# Reading a nanobody interface on the unc-5 Death domain

The surface this nanobody covers is a mostly helical face of the Death domain of the Drosophila netrin receptor unc-5. All structures and outcomes here are computed predictions, and none has been tested experimentally.

Target sequence: LICGALDPPRADERDWRLLAKKLNTDRYIAYFATKASPTEQILNLWECRANSSPGSSSNSVSHTIMALLLTLKEMGRQDVLDIIVETI

Starting nanobody: EVQLVESGGGLVQPGGSLRLSCTASGMIDRIVVMGWYRQAPGNQRELAATISFDGRTKYADSVKGRFTISRDKNTVYLQMNSLKPEDTAVYYCHLGLLLSPFSSRSYWGQGTQVTVSS

The two are predicted to dock like this:
Amino acid sequence: LICGALDPPRADERDWRLLAKKLNTDRYIAYFATKASPTEQILNLWECRANSSPGSSSNSVSHTIMALLLTLKEMGRQDVLDIIVETI
Amino acid sequence: EVQLVESGGGLVQPGGSLRLSCTASGMIDRIVVMGWYRQAPGNQRELAATISFDGRTKYADSVKGRFTISRDKNTVYLQMNSLKPEDTAVYYCHLGLLLSPFSSRSYWGQGTQVTVSS
């Protein structure tokens, strides 16, 4: 869902590149660009960071599902949010 | 895991009103969409109304202006006004969750009968 919507490049760069910046993974953009799904790699790394935090692994505000959805909204990608809501 | 408790429903005359409610327990921070689907005998289950995590709503054309969906935390309500015999159906509460960025799950209520009969 999310990968299919963000992997295609956009002229305004509101795609996986902006997601990488918002999730503090932008230093790896050259690596992500080599992958079939850059968004998948970004989200895997983002989840890995949440799971390696001592004592607050999956529930920190910065690494919740709601935080990710709000990030997509901040990116101006309501279209992705609509797809998520409609597909579930 | 997630549990759903549905209430409301019953028999009402045309023009009447009913209010359905559905309360979720468990994983409420992962609920992306809540809503109601309905199924009349011999028909496919169809969307009646949904409300997303950010408050946006969607209604079937057949119920617009008559039904109002709202959410208060983990409870979703469907206010059904100006009921018609064609609204007769079993109404199912639906919860859509994102368990992770890659994984979603649906939960369905047991169904609540709504009968509009003159």

Residues are numbered sequentially along each chain, without an antibody numbering scheme. Changes are always in the binder, in its loops CDR1, CDR2 and CDR3. Each variant is compared with the template, the best design so far, which at first is the starting nanobody.

## 1. S52W and L98V

Q: What happens with S52W in CDR2 and L98V in CDR3?

A: Computed binding goes down. W52 keeps serine's contact with target V85 and adds L81 and D82, while binder F53 loses target L81. The shorter V98 holds target I65 but gives up I84 and I88. Crowding in CDR2 or lost reach in CDR3 could be responsible.

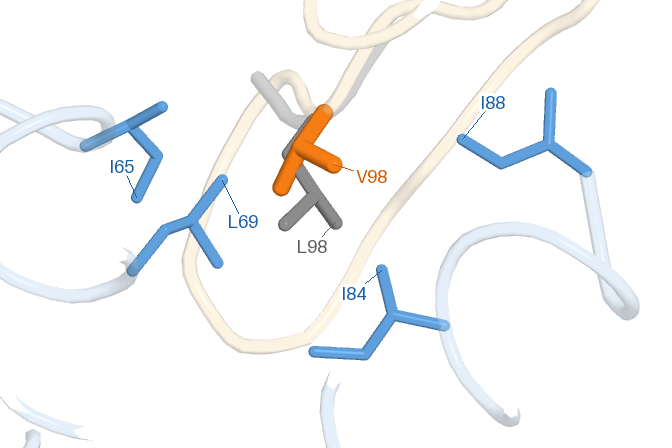
L98V beside target I65, L69, I84 and I88, with the old side chain gray, the new one orange and target residues blue. Here and below, any dashes link polar atoms that lie close in one sampled model; the text goes by what most predictions agree on, which may be fewer bonds.

## 2. V33Y, H94V, L97D and R105Y

Q: How does V33Y in CDR1 fare with H94V, L97D and R105Y in CDR3?

A: The predicted loss is large. In the template, V33 rests against target V85 and the other three only graze target I88. The variant cannot be placed reliably, so its contacts are unknown. A bulky ring or a new charge may suit this nonpolar patch poorly.

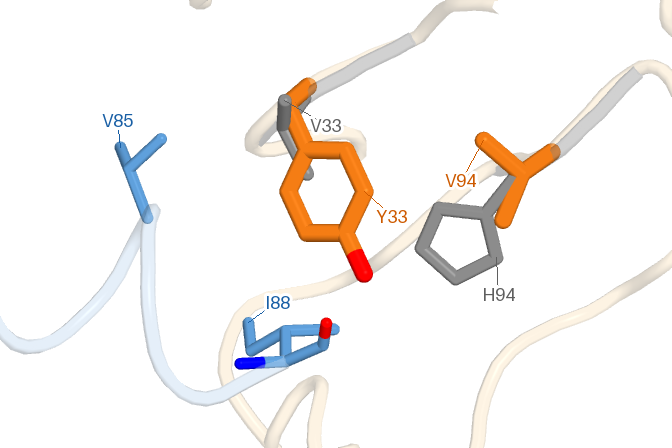
V33Y and H94V overlaid on the template's pose, near target V85 and I88.

## 3. V32L

Q: What does V32L in CDR1 do alone?

A: The variant is predicted to bind worse. Leucine keeps valine's contacts with target L69 and I88 and adds I84 and V85. Binder L98, however, loses target I84 and I88 while gaining L69, which suggests that the two leucines compete for space.

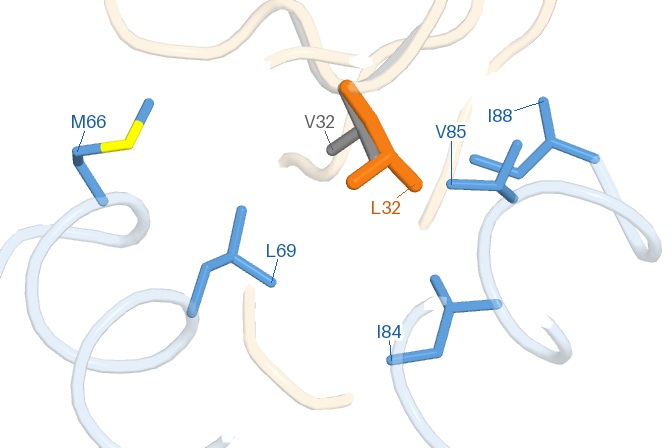
V32L among target M66, L69, I84, V85 and I88.

## 4. F53N and L98N

Q: What follows from F53N in CDR2 and L98N in CDR3?

A: Computed binding drops sharply. F53 covers target M66, L69 and L81 in the template, and L98 covers target I65, I84 and I88. No dependable arrangement emerges for the variant, plausibly because these greasy side chains offer asparagine no hydrogen-bond partners.

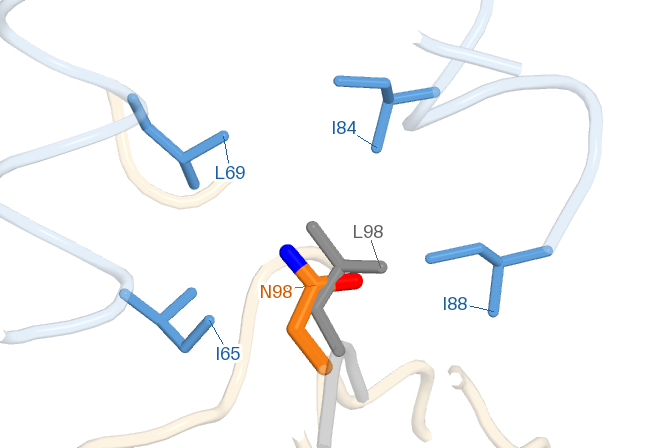
L98N overlaid on the template's pose, near target I65, L69, I84 and I88.

## 5. L98G and L99G

Q: How do L98G and L99G in CDR3 compare with the template?

A: They bring a predicted loss, and the variant's placement is uncertain. Glycine removes the side chain that meets target I65, I84 and I88 from position 98, and the one that brushes I65 from position 99. It may also loosen the loop.

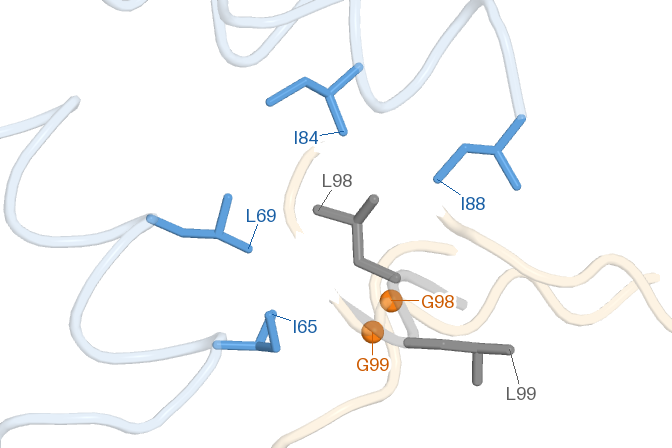
L98G and L99G overlaid on the template's pose, near target I65, L69, I84 and I88.

## 6. R30F, D54Q, R56H and S104T

Q: What comes of R30F in CDR1, D54Q and R56H in CDR2, and S104T in CDR3?

A: Computed binding goes up, and this variant becomes the template. Where R30 only skims target I65 and M66, F30 lies against both and L69. Binder D29 gains a backbone hydrogen bond to target S62.

Position 54 trades a salt bridge with target K73 for a hydrogen bond to Q78. H56 gives up arginine's salt bridge with target D82 and most of its contact with Q78, while T104 stays against target I88. Covering nonpolar surface may outweigh the lost charge pairs, but no change is isolated.

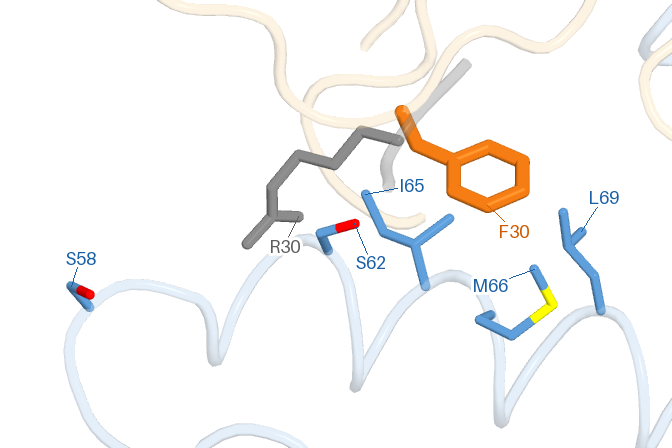
R30F beside target S62, I65, M66 and L69.

## 7. D29S, F30Y, Q54V and P101A

Q: What is the effect of D29S and F30Y in CDR1, Q54V in CDR2 and P101A in CDR3?

A: This variant is predicted to bind worse. S29 and Y30 preserve the contacts at their positions, but V54 cannot hydrogen-bond to target Q78. A101 loses proline's contact with target L68, though it gains L43 and a backbone hydrogen bond to E47. Either lost contact could matter.

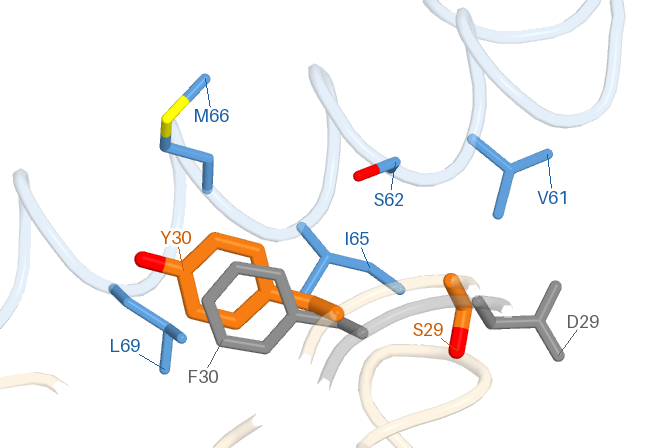
F30Y and D29S near target V61, S62, I65, M66 and L69.

## 8. H56S and F102Y

Q: Where do H56S in CDR2 and F102Y in CDR3 lead?

A: To a predicted loss. S56 drops histidine's faint contact with target Q78 and D82. F102 nestles against target C3, E40, L43 and N44, whereas Y102 keeps L43, loses C3 and hydrogen-bonds to N44 and the E40 backbone. Those bonds may not repay the cost of taking a hydroxyl out of water.

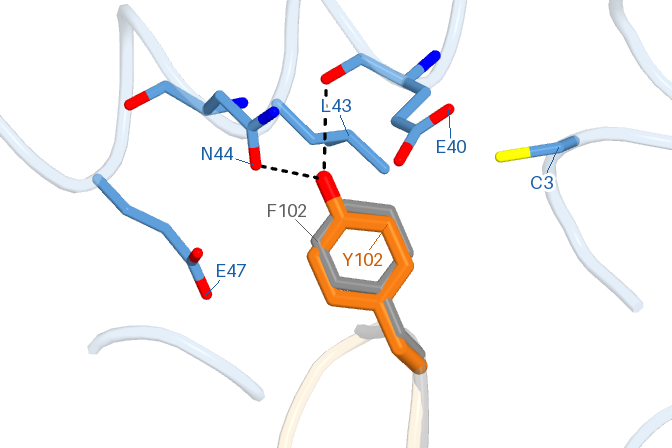
F102Y beside target C3, E40, L43, N44 and E47.

## 9. V33A and L98G

Q: What happens with V33A in CDR1 and L98G in CDR3?

A: Computed binding falls steeply, and the variant finds no trustworthy position on the target. In the template, V33 meets target V85 and L98 meets target I65 and L69. Trimming both probably removes nonpolar support from two loops at once.

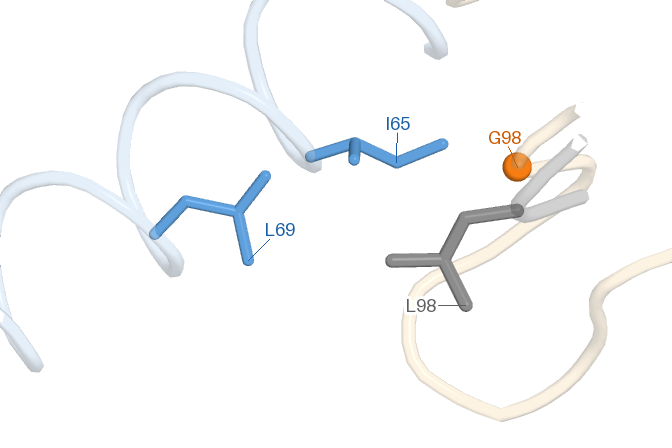
L98G near target I65 and L69.

## 10. V32Y and S100W

Q: How do V32Y in CDR1 and S100W in CDR3 fare?

A: The variant is predicted to bind much worse. S100 scarcely reaches the target, while W100 spreads across L43, W46, E47, T64, I65 and L68 and hydrogen-bonds to E47. Yet the binder moves: Y32 loses target I84 and V85, F30 loses target M66 and L69, and D29 loses its bond to target S62. The added bulk seems to displace CDR1.

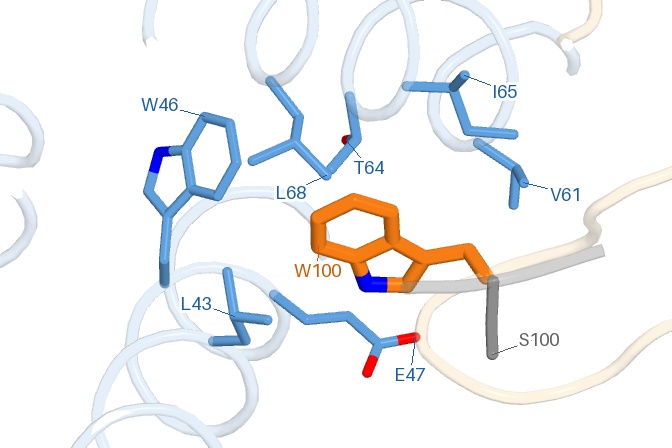
S100W among target L43, W46, E47, T64, I65 and L68.

## 11. Q54G and R105L

Q: What do Q54G in CDR2 and R105L in CDR3 produce?

A: A predicted loss. G54 gives up the hydrogen bond to target Q78, and L105, like arginine, only grazes target I88. Binder F30 slides from target I65 and M66 toward V61 and S62, and D29 loses its bond to S62. The cost may therefore extend beyond the changed positions.

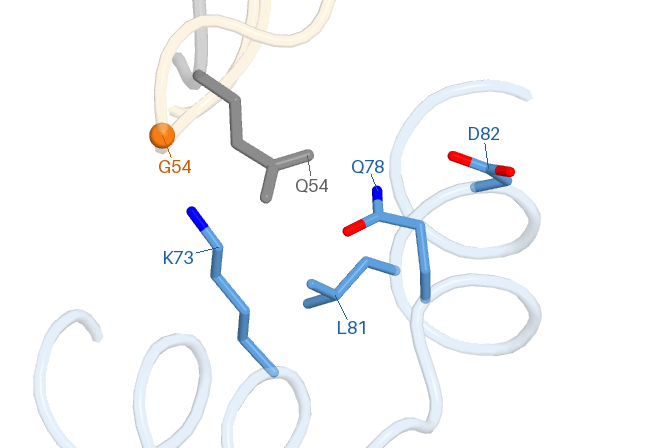
Q54G near target K73, Q78, L81 and D82.

## 12. F30Y, S52E, P101N and F102I

Q: What results from F30Y in CDR1, S52E in CDR2, and P101N and F102I in CDR3?

A: Computed binding goes down. Y30 and E52 keep their predecessors' contacts, although E52 puts a charge beside nonpolar target V85. N101 loses target L68 and nearly leaves E47, and I102 exchanges target C3, E40, L43 and N44 for I2. A weaker hold by CDR3 is a reasonable guess.

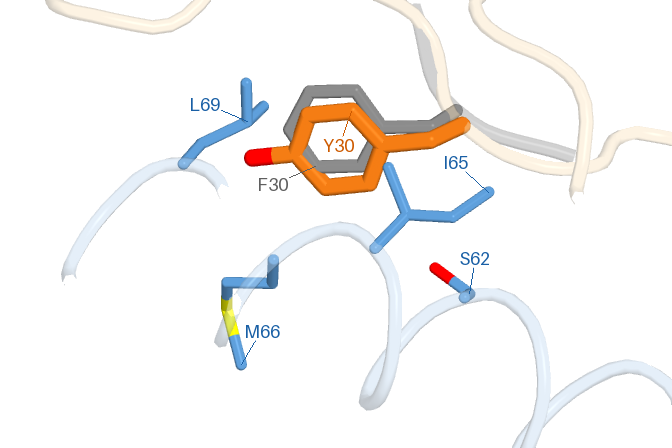
F30Y beside target S62, I65, M66 and L69.

## 13. V33A, Q54D, S100T and P101I

Q: What about V33A in CDR1, Q54D in CDR2, and S100T and P101I in CDR3?

A: The outcome is a large predicted loss. A33 still meets target V85, T100 remains marginal, D54 swaps the bond to target Q78 for a salt bridge with K73, and I101 adds target L43 and I65. Elsewhere, binder V32 and F53 lose target V85, and F102 loses target C3. These contacts do not readily explain so large a drop.

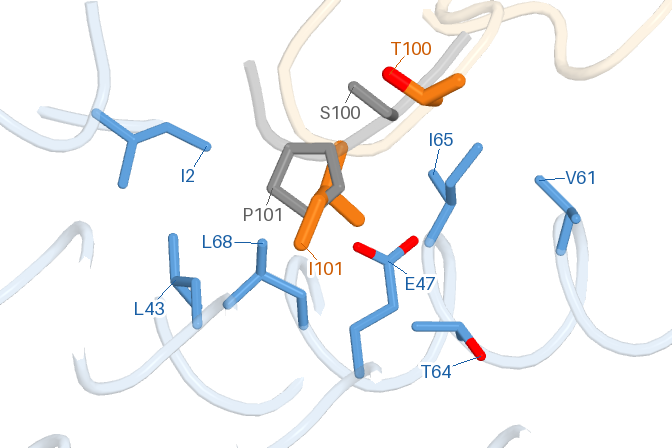
P101I and S100T near target L43, E47, V61, T64, I65 and L68.

## 14. L98M

Q: What does L98M in CDR3 do alone?

A: The variant is predicted to bind better and becomes the template. Leucine touches target I65 and L69, while methionine touches only I65, so the contacts do not explain the gain. Its flexible, unbranched side chain may fit with less strain.

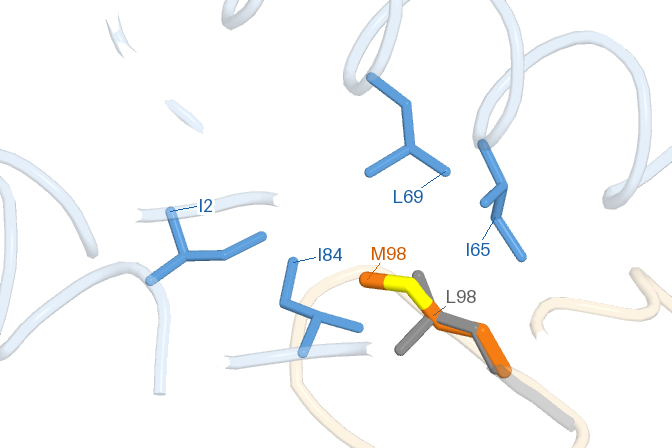
L98M near target I2, I65, L69 and I84.

## 15. F53L and L99D

Q: How does F53L in CDR2 fare with L99D in CDR3?

A: Computed binding goes far down, with no reliable placement for the variant. The template's F53 covers target L69, L81 and V85, and L99 lightly brushes target V61 and I65. Losing the ring, or putting a charge near these nonpolar residues, could account for it.

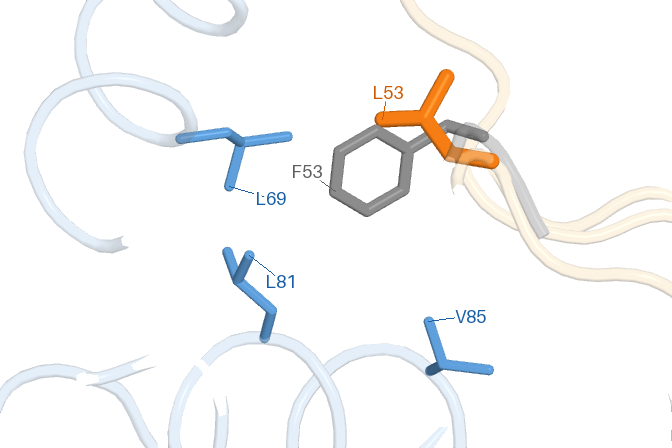
F53L near target L69, L81 and V85.

## 16. V32L and F53W

Q: What follows from V32L in CDR1 and F53W in CDR2?

A: A predicted gain, and both changes enter the template. W53 keeps target L69 and L81, leaves V85, and extends to M66 and L70. L32 keeps target I84 but loses V85 and I88.

V32L alone brings a predicted loss in variant 3, so tryptophan's broader ring is a tempting explanation. But other positions also differ now, including M98, which may accommodate L32 more easily.

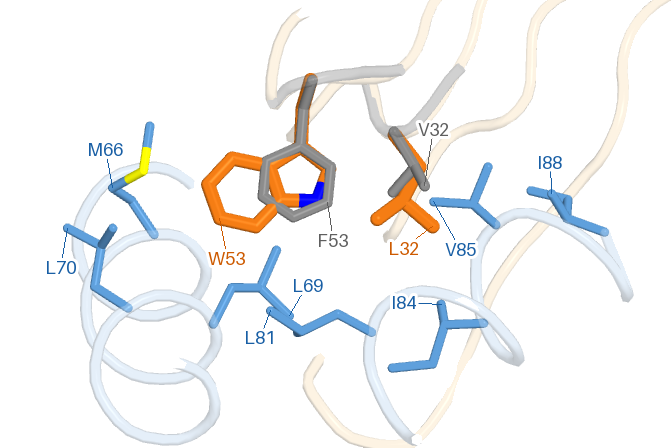
F53W and V32L among target M66, L69, L70, L81, I84, V85 and I88.

## 17. D29E and L99I

Q: What is the effect of D29E in CDR1 and L99I in CDR3?

A: Computed binding is essentially unchanged, and the template stays. E29 keeps the backbone hydrogen bond to target S62 and adds contact with V61. I99, like leucine, only skims target V61 and I65. Both changes conserve the chemistry, which may be why they are tolerated.

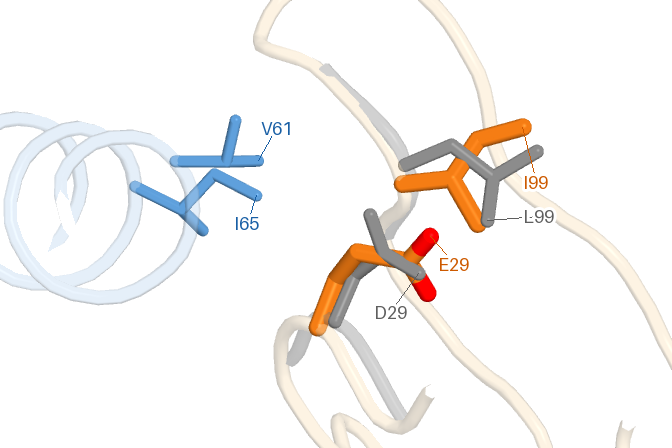
D29E and L99I near target V61 and I65.

## 18. L32I, V33L, L99P and P101Y

Q: What comes of L32I and V33L in CDR1 with L99P and P101Y in CDR3?

A: The variant is predicted to bind worse. I32 and L33 each add target I88, and P99 stays peripheral. Y101 extends beyond proline's contacts to target L43, W46, T64 and I65, hydrogen-bonding to W46 and T64. However, binder D29 loses its bond to target S62. As in variant 10, a large ring here may unsettle CDR1.

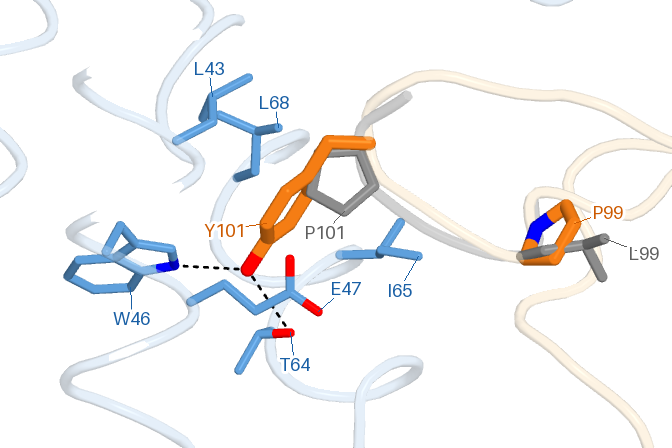
P101Y and L99P near target L43, W46, E47, T64, I65 and L68.

## The resulting design

The best design is variant 16, carrying R30F, V32L, F53W, D54Q, R56H, L98M and S104T. It is predicted to bind far better than the starting nanobody, with moderate confidence in the modelled interface.

Final sequence: EVQLVESGGGLVQPGGSLRLSCTASGMIDFILVMGWYRQAPGNQRELAATISWQGHTKYADSVKGRFTISRDKNTVYLQMNSLKPEDTAVYYCHLGLMLSPFSTRSYWGQGTQVTVSS

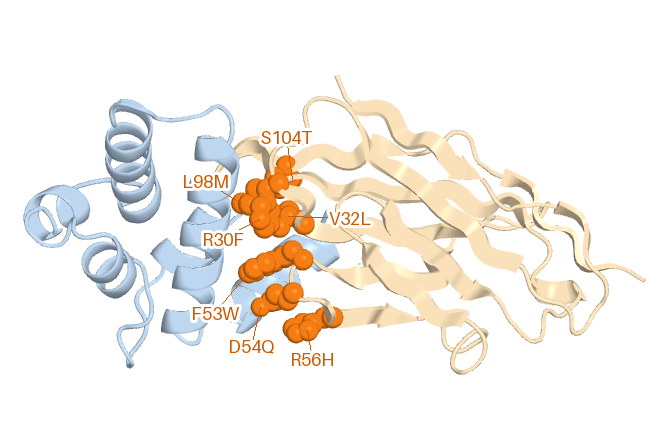
The whole final complex, with the target pale blue, the binder pale orange and side chains that differ from the start as orange spheres.

## What this target wants

The predictions favor nonpolar coverage of target I65, M66, L69, L70 and L81, supplied by aromatic F30 and W53 and flexible M98. Of these, only methionine's benefit is shown in isolation. Aliphatic L32 and V33 cover target I84 and V85, though leucine's value at 32 may depend on its neighbors.

In CDR3, the predictions favor compact P101 against target E47 and L68, and F102 against target C3, E40, L43 and N44. Binder Q54 hydrogen-bonds to target Q78, and D or E at 29 keeps a backbone bond to target S62. The starting salt bridges appear dispensable.

Judging mostly from combined changes, the predictions argue against small or polar residues at binder 53 and 98, resizing 33, charges at 97 or 99, and large rings at 32, 52, 100 or 101. Extra contacts at one position often accompany a predicted loss when other parts of the binder let go.